Scientist: A tyrosine sits on a strand in the middle of this site, with loops and helices around it. The target is a response regulator from the Telluria group, and the binder is a nanobody.

Target: METKSPWIAVVDDDAAICRALVRLLRSAGLSARAFPGGAAFLQAISEQHPCCVILDVHMPELTGLDVQARLATLAPEMGVILISGHPKPQEQFRALHQLPLAYLQKPVNDQLLLDAIAQVYPQGLLS

Starting binder: DVQLQASGGGSVQAGGSLRLSCVASQNLSENVQMGWYRQVPGSQRERVALIIGEYSDLAGSVEGRFTISRDNAKNSIYLQMNNLKPEDSAVYYCRAGKNRLYWGQGTQVTVSS

Computed backbone of the complex, before any changes:
């Protein structure tokens, strides 16, 4: 099927977080897929890009900031929402070539995540 | 659906100042990127200033002359433009995220020599 359905990627090395976020997104009617790290995610998107990626900053090997830097070249139109345990996550943005569309502090609140997605991709863009 | 309304444009002589305002139709989280872009007819819109949380980033061409700020209580962001130059003349737009539907109508800034 060549129909390009929008979908959201979740990239986090914590499998419990991946499961929880995918479940939340699907319960809200959104198509979502999880990846256990940046390398697996970057390999998968060579074939099809998600419209948006929810991206953990602190991962082994490739951090979320490393992944976002690669995305600025590979897929600049992809929306990035960062999730981070840092108390002031915006302080990590200085090293980025391209700012994320939104950020959330861990632990991720369900309603705050859905609100952020709606604010960056309002009605109709992801369904 | 969020709508954004930019205002505060006008005509000013070089060296002058203007303050642009952008009001959102409903509450926007400070954790969502907002910003100002500008467009001269026949050109692509170019980034002028972005703000997310307490962090702001200004295009090199306006650094030191423009300042972006946010007032969460009024669902607004502002662009203070000082020491204006003729090359700053453009229609200025505000934007939330990457959604092109929220560009709004923009506000014209005209700087004469």
């Amino acid at each position: 099927m060549e129909t390009k359905s929008p979908w959201i990627a979740v990239v986090d090395d914590d499998a419990a977080i991946c499961r929880a976020l995918v479940r939340l997104l699907r319960s809200a009617g959104l198509s979502a897929r999880a990846f256990p790290g940046g390398a697996a995610f970057l390999q998968a998107i060579s074939e099809q890009h998600p419209c948006c990626v929810i991206l953990d900053v602190h991962m082994p090997e490739l951090t979320g900031l490393d992944v976002q830097a690669r995305l600025a070249t590979l897929a600049p139109e992809m929306g990035v929402i960062l999730i981070s345990g840092h108390p002031k996550p915006q302080e990590q943005f200085r090293a980025l070539h391209q700012l994320p569309l939104a950020y959330l502090q861990k632990p991720v609140n369900d309603q705050l995540l859905l609100d952020a997605i709606a604010q960056v991709y309002p009605q109709g863009l992801l369904s | 659906d969020v709508q954004l309304q930019a205002s505060g444009g006008g005509s000013v002589q070089a060296g002058g100042s203007l303050r642009l305002s952008c009001v959102a139709s409903q509450n926007l989280s400070e954790n969502v990127q907002m910003g100002w872009y500008r467009q001269v007819p026949g050109s692509q819109r170019e980034r002028v200033a972005l703000i997310i949380g307490e962090y702001s980033d200004l295009a090199g061409s306006v650094e030191g002359r423009f300042t972006i700020s946010r007032d969460n209580a009024k669902n607004s962001i502002y662009l203070q433009m000082n020491n204006l130059k003729p090359e700053d003349s453009a229609v200025y737009y505000c934007r939330a995220g990457k959604n092109r539907l929220y560009w709004g109508q923009g506000t014209q800034v005209t700087v004469s020599s």

How do they meet?

Colleague: All structures and binding effects here are computed and would need confirming by experiment. Numbering is sequential along each chain, without an antibody scheme. That tyrosine is target Tyr103. In the binder's CDR1, Asn31 and Gln33 pair backbones with target Tyr103 and Leu101, while Ser29 hydrogen-bonds to target Gln119 on a helix. CDR2 covers target Phe93 and Leu99, and CDR3 reaches target Pro122.

Scientist: Round 1 is p.Leu28Ile+p.Gly53Leu. Binder Leu28 in CDR1 rests on target Gln119, and Gly53 in CDR2 grazes target Tyr103. Does this disrupt association?

Colleague: No, predicted association improves, and this becomes the parent, the design that further edits build on. The pose shifts, Ile28 has no steady contact, and binder Ser29 loses its hydrogen bond. Leu53 lies against target Pro89 and Tyr103, and covering those rings may outweigh the losses.

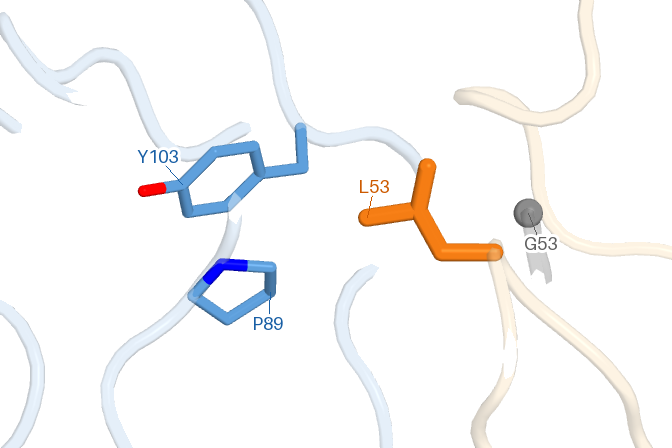
The p.Gly53Leu edit, old residue gray and new orange, with target Pro89 and Tyr103 in blue. Dashes in these pictures mark polar contacts in a single prediction; the description keeps to bonds found in a majority of the models.

Scientist: Round 2 is p.Val32Phe+p.Leu53Ser. Binder Val32 brushes target Leu101, Ala102 and Gln119, while Leu53 covers target Pro89 and Tyr103. Does this strengthen the hold?

Colleague: No, predicted binding gets far weaker, and no reliable pose emerges. Crowding by phenylalanine or loss of leucine's nonpolar surface could be responsible.

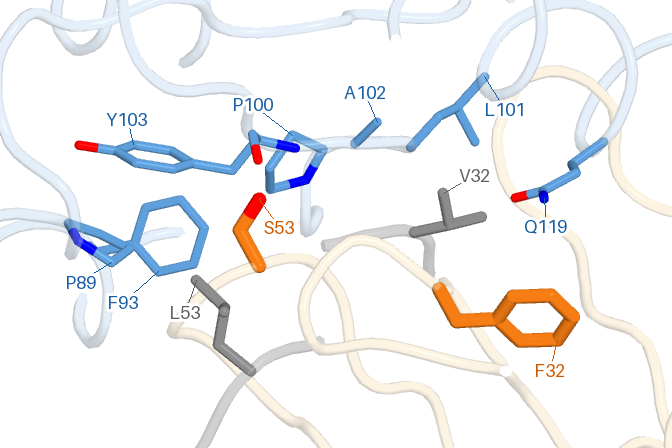
The p.Val32Phe+p.Leu53Ser variant laid onto the parent's pose, with target Pro89, Leu101, Tyr103 and Gln119.

Scientist: Round 3 is p.Lys98Gly+p.Leu101Gly, in CDR3. Binder Lys98 hydrogen-bonds to the backbone of target Pro76 and leans on target Leu101. The binder's own Leu101 has no steady contact. Can you tell me whether this damages the interface?

Colleague: No, binding is predicted to benefit greatly, so both edits are kept. The glycines only skim the target, but binder Asn27 and Ser29 gain backbone hydrogen bonds to target Gln119, and binder Ile28 settles against it. Trimming CDR3 may let CDR1 seat better.

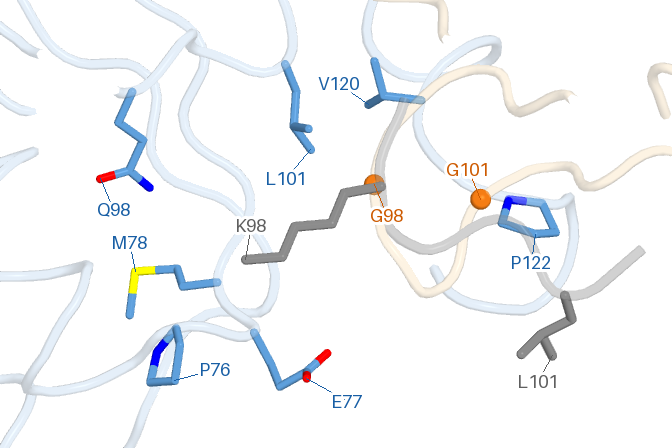
The p.Lys98Gly+p.Leu101Gly edits with target Pro76, Leu101, Val120 and Pro122.

Scientist: Round 4 is p.Asn31Leu+p.Val32Met+p.Gln33Ala. Binder Asn31 hydrogen-bonds to the target backbone at Tyr103, as Gln33 does from Leu99 to Leu101. Val32 contacts target Ala116, Gln119 and Val120. Would you call the result stronger or weaker?

Colleague: Weaker, as modelled. In a shifted pose, Leu31 meets target Leu104 and Leu112, Met32 target Gln119, and Ala33 target Leu99 and Pro100. The backbone pairing disappears, and nonpolar contact probably fails to replace it.

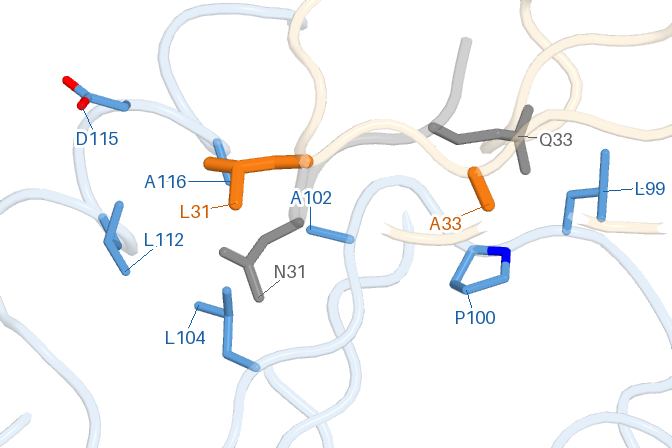
The p.Asn31Leu+p.Gln33Ala edits with target Leu99, Pro100, Leu104 and Leu112.

Scientist: Round 5 is p.Ser29Asn+p.Asn31Asp. Binder Ser29 bonds to target Gln119, and Asn31 to target Tyr103. Is association disrupted?

Colleague: Yes, severely, in the prediction. Asp31 keeps the backbone pairing but loses the side-chain bond, plausibly because aspartate lacks the amide's hydrogen donor. Asn29 touches target Leu112, and binder residues 27 to 29 release target Gln119, so either edit may contribute.

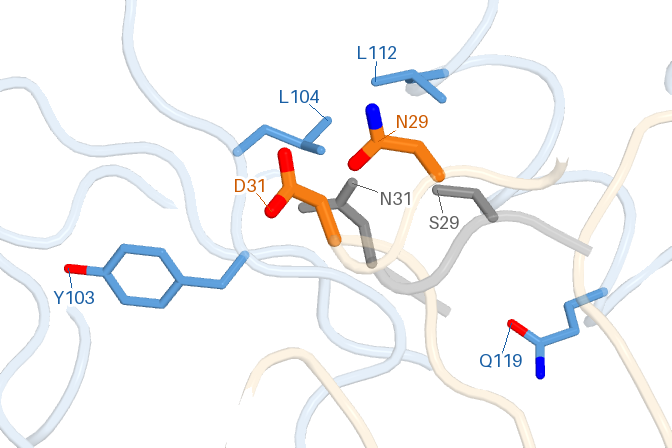
The p.Ser29Asn+p.Asn31Asp edits with target Tyr103, Leu104, Leu112 and Gln119.

Scientist: Round 6 is p.Ile52Phe+p.Gly97Ala+p.Gly98Lys. Binder Ile52 nestles among target Phe93, Leu99, Ala102 and Tyr103, and both glycines brush target Leu101 and Val120. Does the hold strengthen?

Colleague: No, computed binding is much weaker, with no dependable pose. Added bulk may obstruct the fit, though no single edit can be blamed.

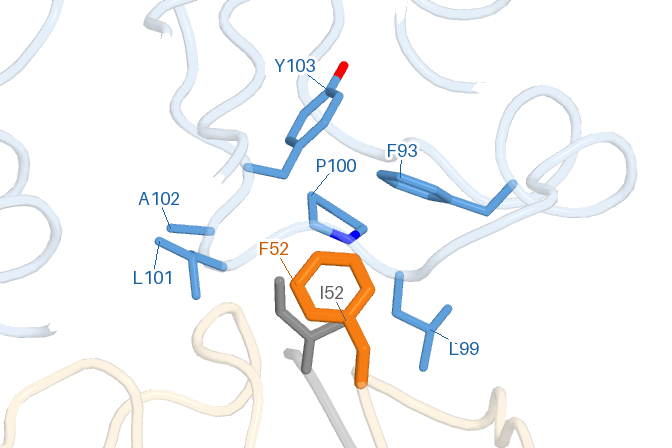
The p.Ile52Phe edit with target Phe93, Leu99, Ala102 and Tyr103.

Scientist: Round 7 is p.Val32Tyr alone. The valine sits against target Ala116, Gln119 and Val120. Does this damage the interface?

Colleague: Yes, binding is expected to suffer. Tyr32 reaches target Ala102 and Ala116 and hydrogen-bonds to the backbone of target Leu112, but binder residues 27 to 29 lose target Gln119. The ring seems to gain its contacts at its neighbours' expense.

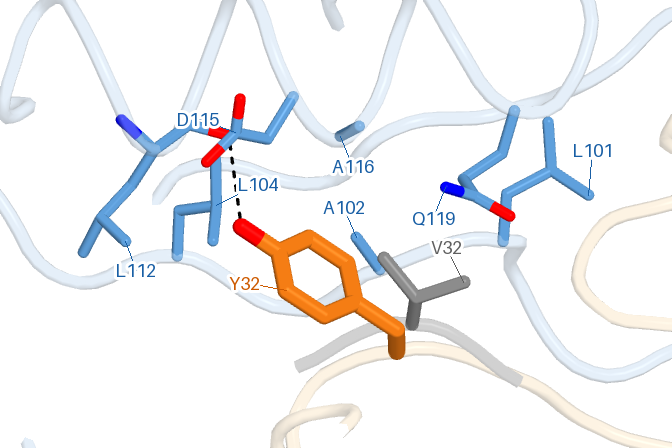
The p.Val32Tyr edit with target Ala102, Leu112, Ala116 and Gln119.

Scientist: Round 8 is p.Ile52Trp+p.Glu54Ser. Binder Ile52 occupies the patch around target Phe93 and Ala102, while Glu54 has no lasting contact. Stronger or weaker?

Colleague: Far weaker, by prediction, and the binder cannot be placed with confidence. Tryptophan may be too large for that patch, although its effect is not isolated.

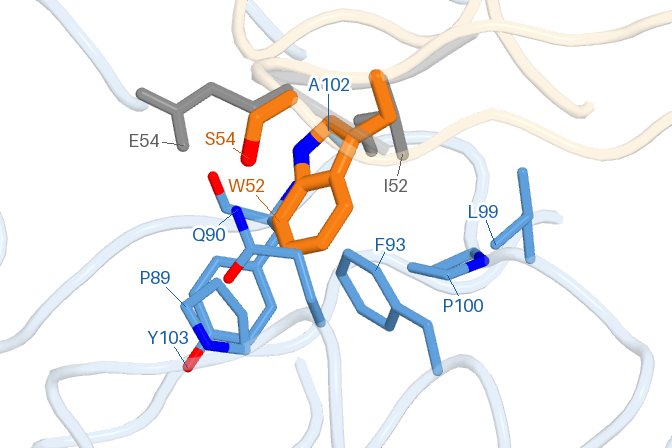
The p.Ile52Trp+p.Glu54Ser variant laid onto the parent's pose, with target Pro89, Phe93, Ala102 and Tyr103.

Scientist: Round 9 is p.Tyr55Phe+p.Gly98Leu. Binder Tyr55 lies on target Gln90, Phe93 and Arg94, and Gly98 grazes target Leu101 and Val120. Does this disrupt association?

Colleague: Yes, modelled association declines. Phe55 contacts target Pro89, Phe93 and Arg94. Leu98 meets target Asp115 and Ala116, and its backbone bonds to target Gln119. The pose shifts and binder residues 27 to 29 lose that glutamine, suggesting that CDR3 displaces CDR1.

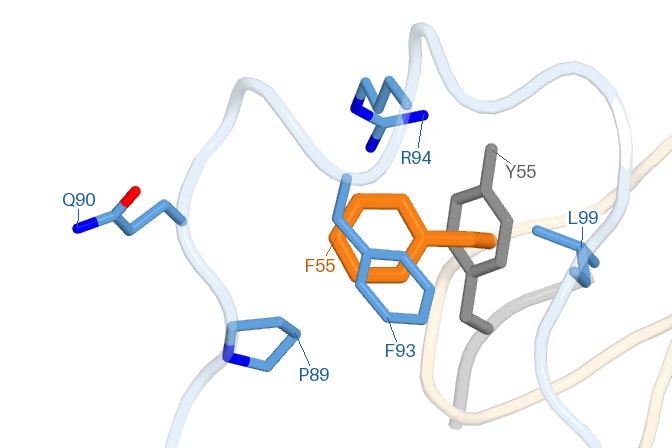
The p.Tyr55Phe edit with target Pro89, Gln90, Phe93 and Arg94.

Scientist: Round 10 is p.Asn31His+p.Gly97Arg+p.Arg100Asn. Binder Asn31 bonds to target Tyr103, Gly97 skims target Leu101, Gln119 and Val120, and Arg100 brushes target Glu77 and Pro122. Does this strengthen binding?

Colleague: No, predicted binding falls sharply. His31 preserves the hydrogen bonds, but Arg97 and Asn100 only graze the helix. The pose shifts and CDR1 loses its bonds to target Gln119, perhaps because arginine cannot fit where glycine sat.

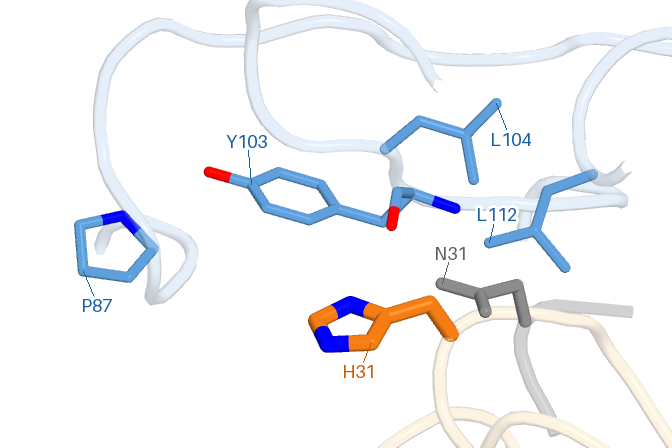
The p.Asn31His edit with target Tyr103 and Leu104.

Scientist: Round 11 is p.Val32Tyr+p.Tyr102Phe. Binder Val32 faces the helix around target Ala116, and binder Tyr102 touches target Pro122. Can you say whether the interface is damaged?

Colleague: Yes, computed binding suffers. Tyr32 again bonds to the backbone of target Leu112, while Phe102 has no steady contact. The pose moves and CDR1's bonds to target Gln119 go. Given round 7, Tyr32 could be enough to explain the decline.

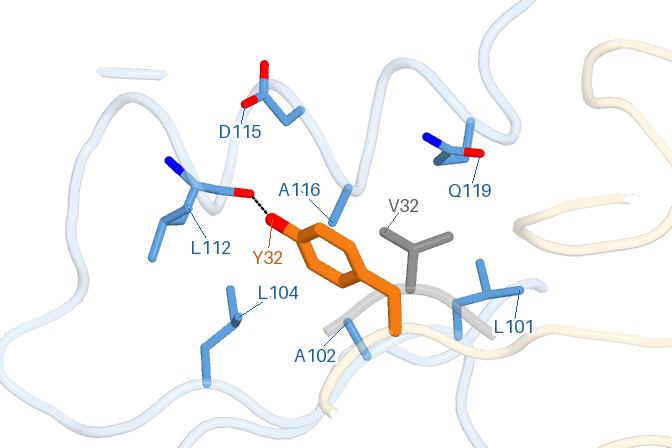
The p.Val32Tyr edit beside target Ala102, Leu112, Ala116 and Gln119.

Scientist: Round 12 is p.Tyr55Gln, replacing the ring against target Gln90, Phe93 and Arg94. Would that be stronger or weaker?

Colleague: Neither; predicted binding is comparable, and the parent stays. Gln55 still touches target Gln90 and Phe93, and binder Leu53 picks up that phenylalanine too. An aromatic ring seems dispensable here.

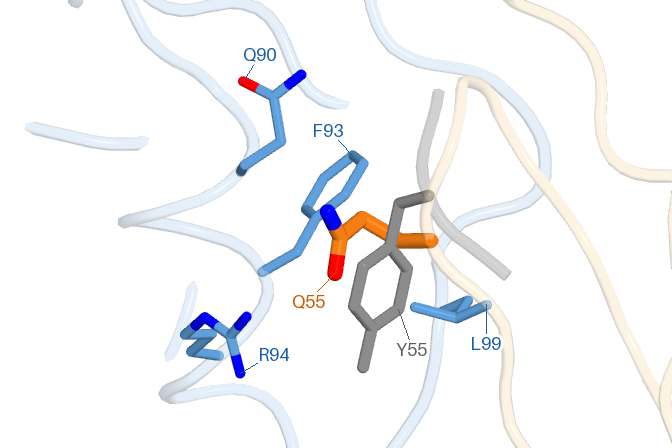
The p.Tyr55Gln edit with target Gln90, Phe93 and Arg94.

Scientist: Round 13 is p.Asn27Arg+p.Ile52Tyr. The backbone of binder Asn27 bonds to target Gln119, and Ile52 sits by target Phe93 and Ala102. Is association disrupted?

Colleague: Yes, predicted association is much poorer, with no trustworthy pose. Another aromatic at binder position 52 points toward a size limit, although each has come with other edits.

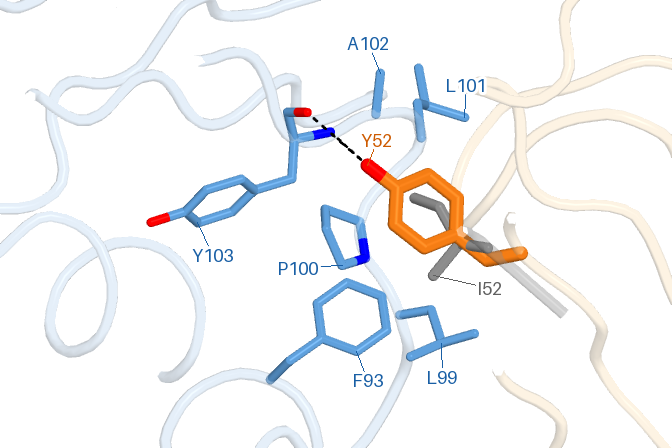
The p.Ile52Tyr edit with target Phe93, Leu99, Ala102 and Tyr103.

Scientist: Round 14 is p.Asn99Arg. This CDR3 asparagine only just reaches target Glu77. Does the edit strengthen the hold?

Colleague: Yes, it strengthens predicted binding and joins the parent. Arg99 lies against target Glu77 and forms a salt bridge. The longer, positive side chain probably accounts for the gain, even as binder Ile28 loses target Gln119 and binder Ile52 loses target Tyr103.

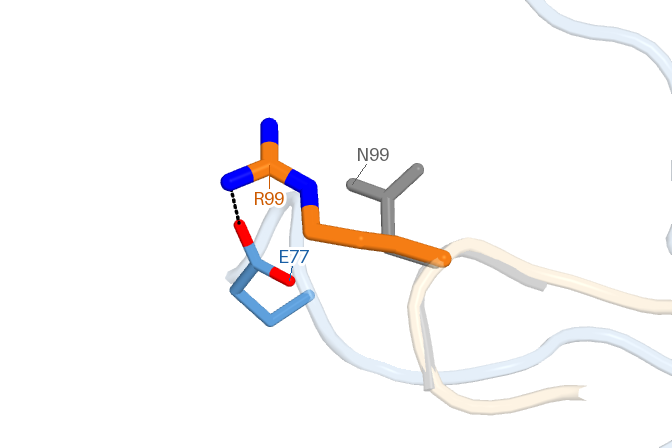
The p.Asn99Arg edit with target Glu77.

Scientist: Round 15 is p.Gly97Leu. The glycine lightly touches target Leu101, Gln119 and Val120. Does this damage the interface?

Colleague: Yes, binding is expected to suffer badly. Leu97 merely brushes target Asp115 and Gln119, and the pose shifts. Hydrogen bonds vanish from binder Asp1 to target Gln123 and from binder Asn27 and Ser29 to target Gln119. This lone edit suggests that the parent's pose has little room for a side chain here.

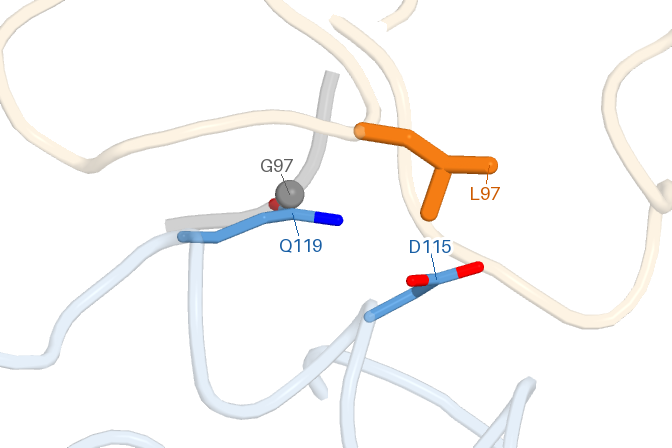
The p.Gly97Leu edit, with the parent laid onto the new pose, beside target Asp115 and Gln119.

Scientist: Round 16 is p.Ser29Gly+p.Leu53His+p.Arg100Lys. Binder Ser29 bonds to target Gln119, Leu53 covers target Pro89, Phe93 and Tyr103, and Arg100 rests on target Leu125. Stronger or weaker?

Colleague: Much weaker, as computed. Gly29 keeps the backbone bond, but His53 retains only target Tyr103, and Lys100 just grazes target Pro122. Binder Asn31 also loses its side-chain bond. Polar histidine may suit this nonpolar patch poorly, though the other edits could contribute.

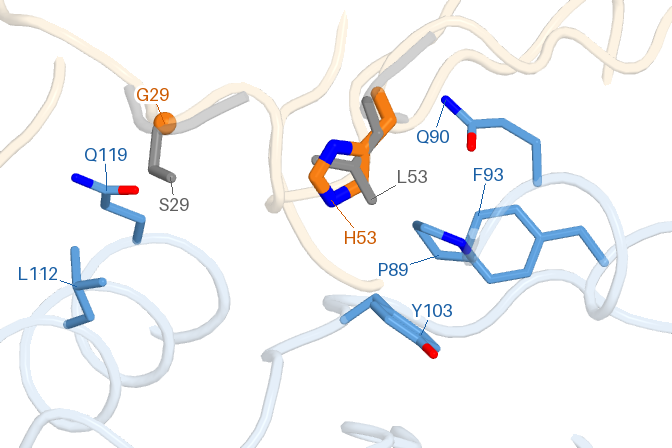
The p.Ser29Gly+p.Leu53His edits with target Pro89, Phe93, Tyr103 and Gln119.

Scientist: Round 17 is p.Gly97Tyr+p.Tyr102Val. Binder Gly97 skims the helix at target Gln119. Binder Tyr102 now hydrogen-bonds to the target backbone at Ala118 and Tyr121 and lies against target Gln119, Tyr121 and Pro122. Does this disrupt association?

Colleague: Yes, modelled association drops steeply. Tyr97 meets target Asp115, Val102 has no steady contact, and the shifted pose loses CDR1's bonds to target Gln119. Both bulk at 97 and the missing tyrosine contacts are plausible causes.

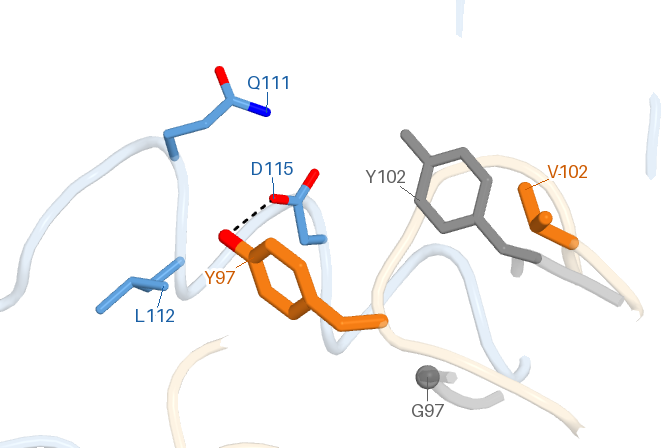
The p.Gly97Tyr+p.Tyr102Val edits, with the parent laid onto the new pose, beside target Gln111, Leu112 and Asp115.

Scientist: Round 18 is p.Ile52Leu+p.Tyr55Leu+p.Arg95Gln. Binder Ile52 contacts target Phe93, Pro100 and Ala102, and Tyr55 target Phe93 and Leu99. Binder Arg95 has no steady partner on the target. Does the hold strengthen?

Colleague: Yes, predicted binding strengthens, making this the parent. Leu52 fits against target Pro100, Ala102 and Tyr103, and Leu55 against target Pro89, Glu91, Phe93 and Leu99. Gln95 still has no steady contact, while binder Glu54 gains a salt bridge to target Lys88. CDR2 may fit more snugly, but the credit cannot be divided.

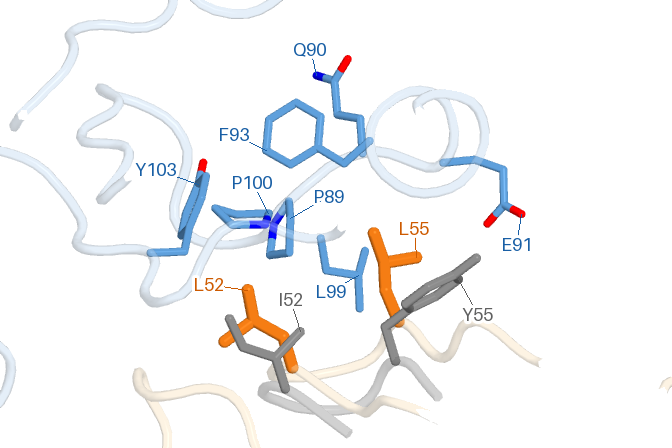
The p.Ile52Leu+p.Tyr55Leu edits with target Pro89, Phe93, Leu99, Pro100 and Tyr103.

Scientist: Round 19 is p.Val32Ile+p.Tyr102Asn. Binder Val32 touches target Ala116, and binder Tyr102 target Gln119 and Pro122. Can you tell me whether this damages the interface?

Colleague: Yes, binding is predicted to suffer. Ile32 adds target Gln119 and Val120, but Asn102 keeps only target Pro122, and binder residues 27 to 29 release the glutamine. Either extra bulk at 32 or the lost ring might unsettle CDR1.

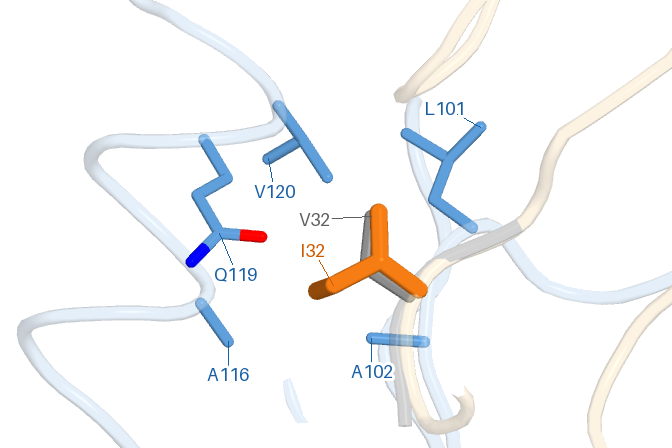
The p.Val32Ile edit with target Ala116, Gln119 and Val120.

Scientist: Which design comes out best overall?

Colleague: The one from round 18, predicted to bind far better than the start, with a confidently modelled interface. It carries p.Leu28Ile+p.Ile52Leu+p.Gly53Leu+p.Tyr55Leu+p.Arg95Gln+p.Lys98Gly+p.Asn99Arg+p.Leu101Gly.

Final binder: DVQLQASGGGSVQAGGSLRLSCVASQNISENVQMGWYRQVPGSQRERVALILLELSDLAGSVEGRFTISRDNAKNSIYLQMNNLKPEDSAVYYCQAGGRRGYWGQGTQVTVSS

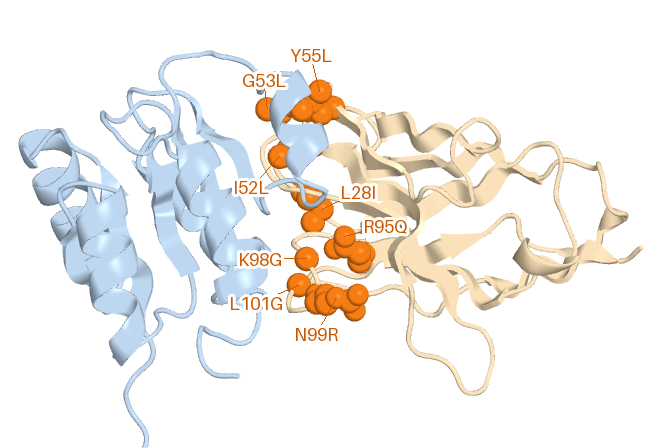
The whole final complex, target pale blue and binder pale orange, with side chains that differ from the start as orange spheres.

Scientist: So what does this target want from a binder?

Colleague: The predictions favor amides at binder positions 31 and 33, hydrogen-bonding to the target backbone between Leu99 and Tyr103. They favor compact Val32, with binder residues 27 to 29 seated on target Gln119, an arrangement that many losing variants give up.

In CDR2, they favor leucines at 52, 53 and 55 over target Pro89, Phe93, Leu99, Pro100 and Tyr103, with binder Glu54 beside target Lys88. Position 55 also tolerates glutamine. In CDR3, they favor glycines at 97, 98 and 101, and tyrosine at 102 against target Gln119 and Pro122. Arginine at binder position 99 helps when introduced, although its salt bridge to target Glu77 is not among the final design's steady contacts.

They argue against aromatics at binder position 52, polar residues at 53, and added bulk at 32 or 97, with only the last two supported by single edits.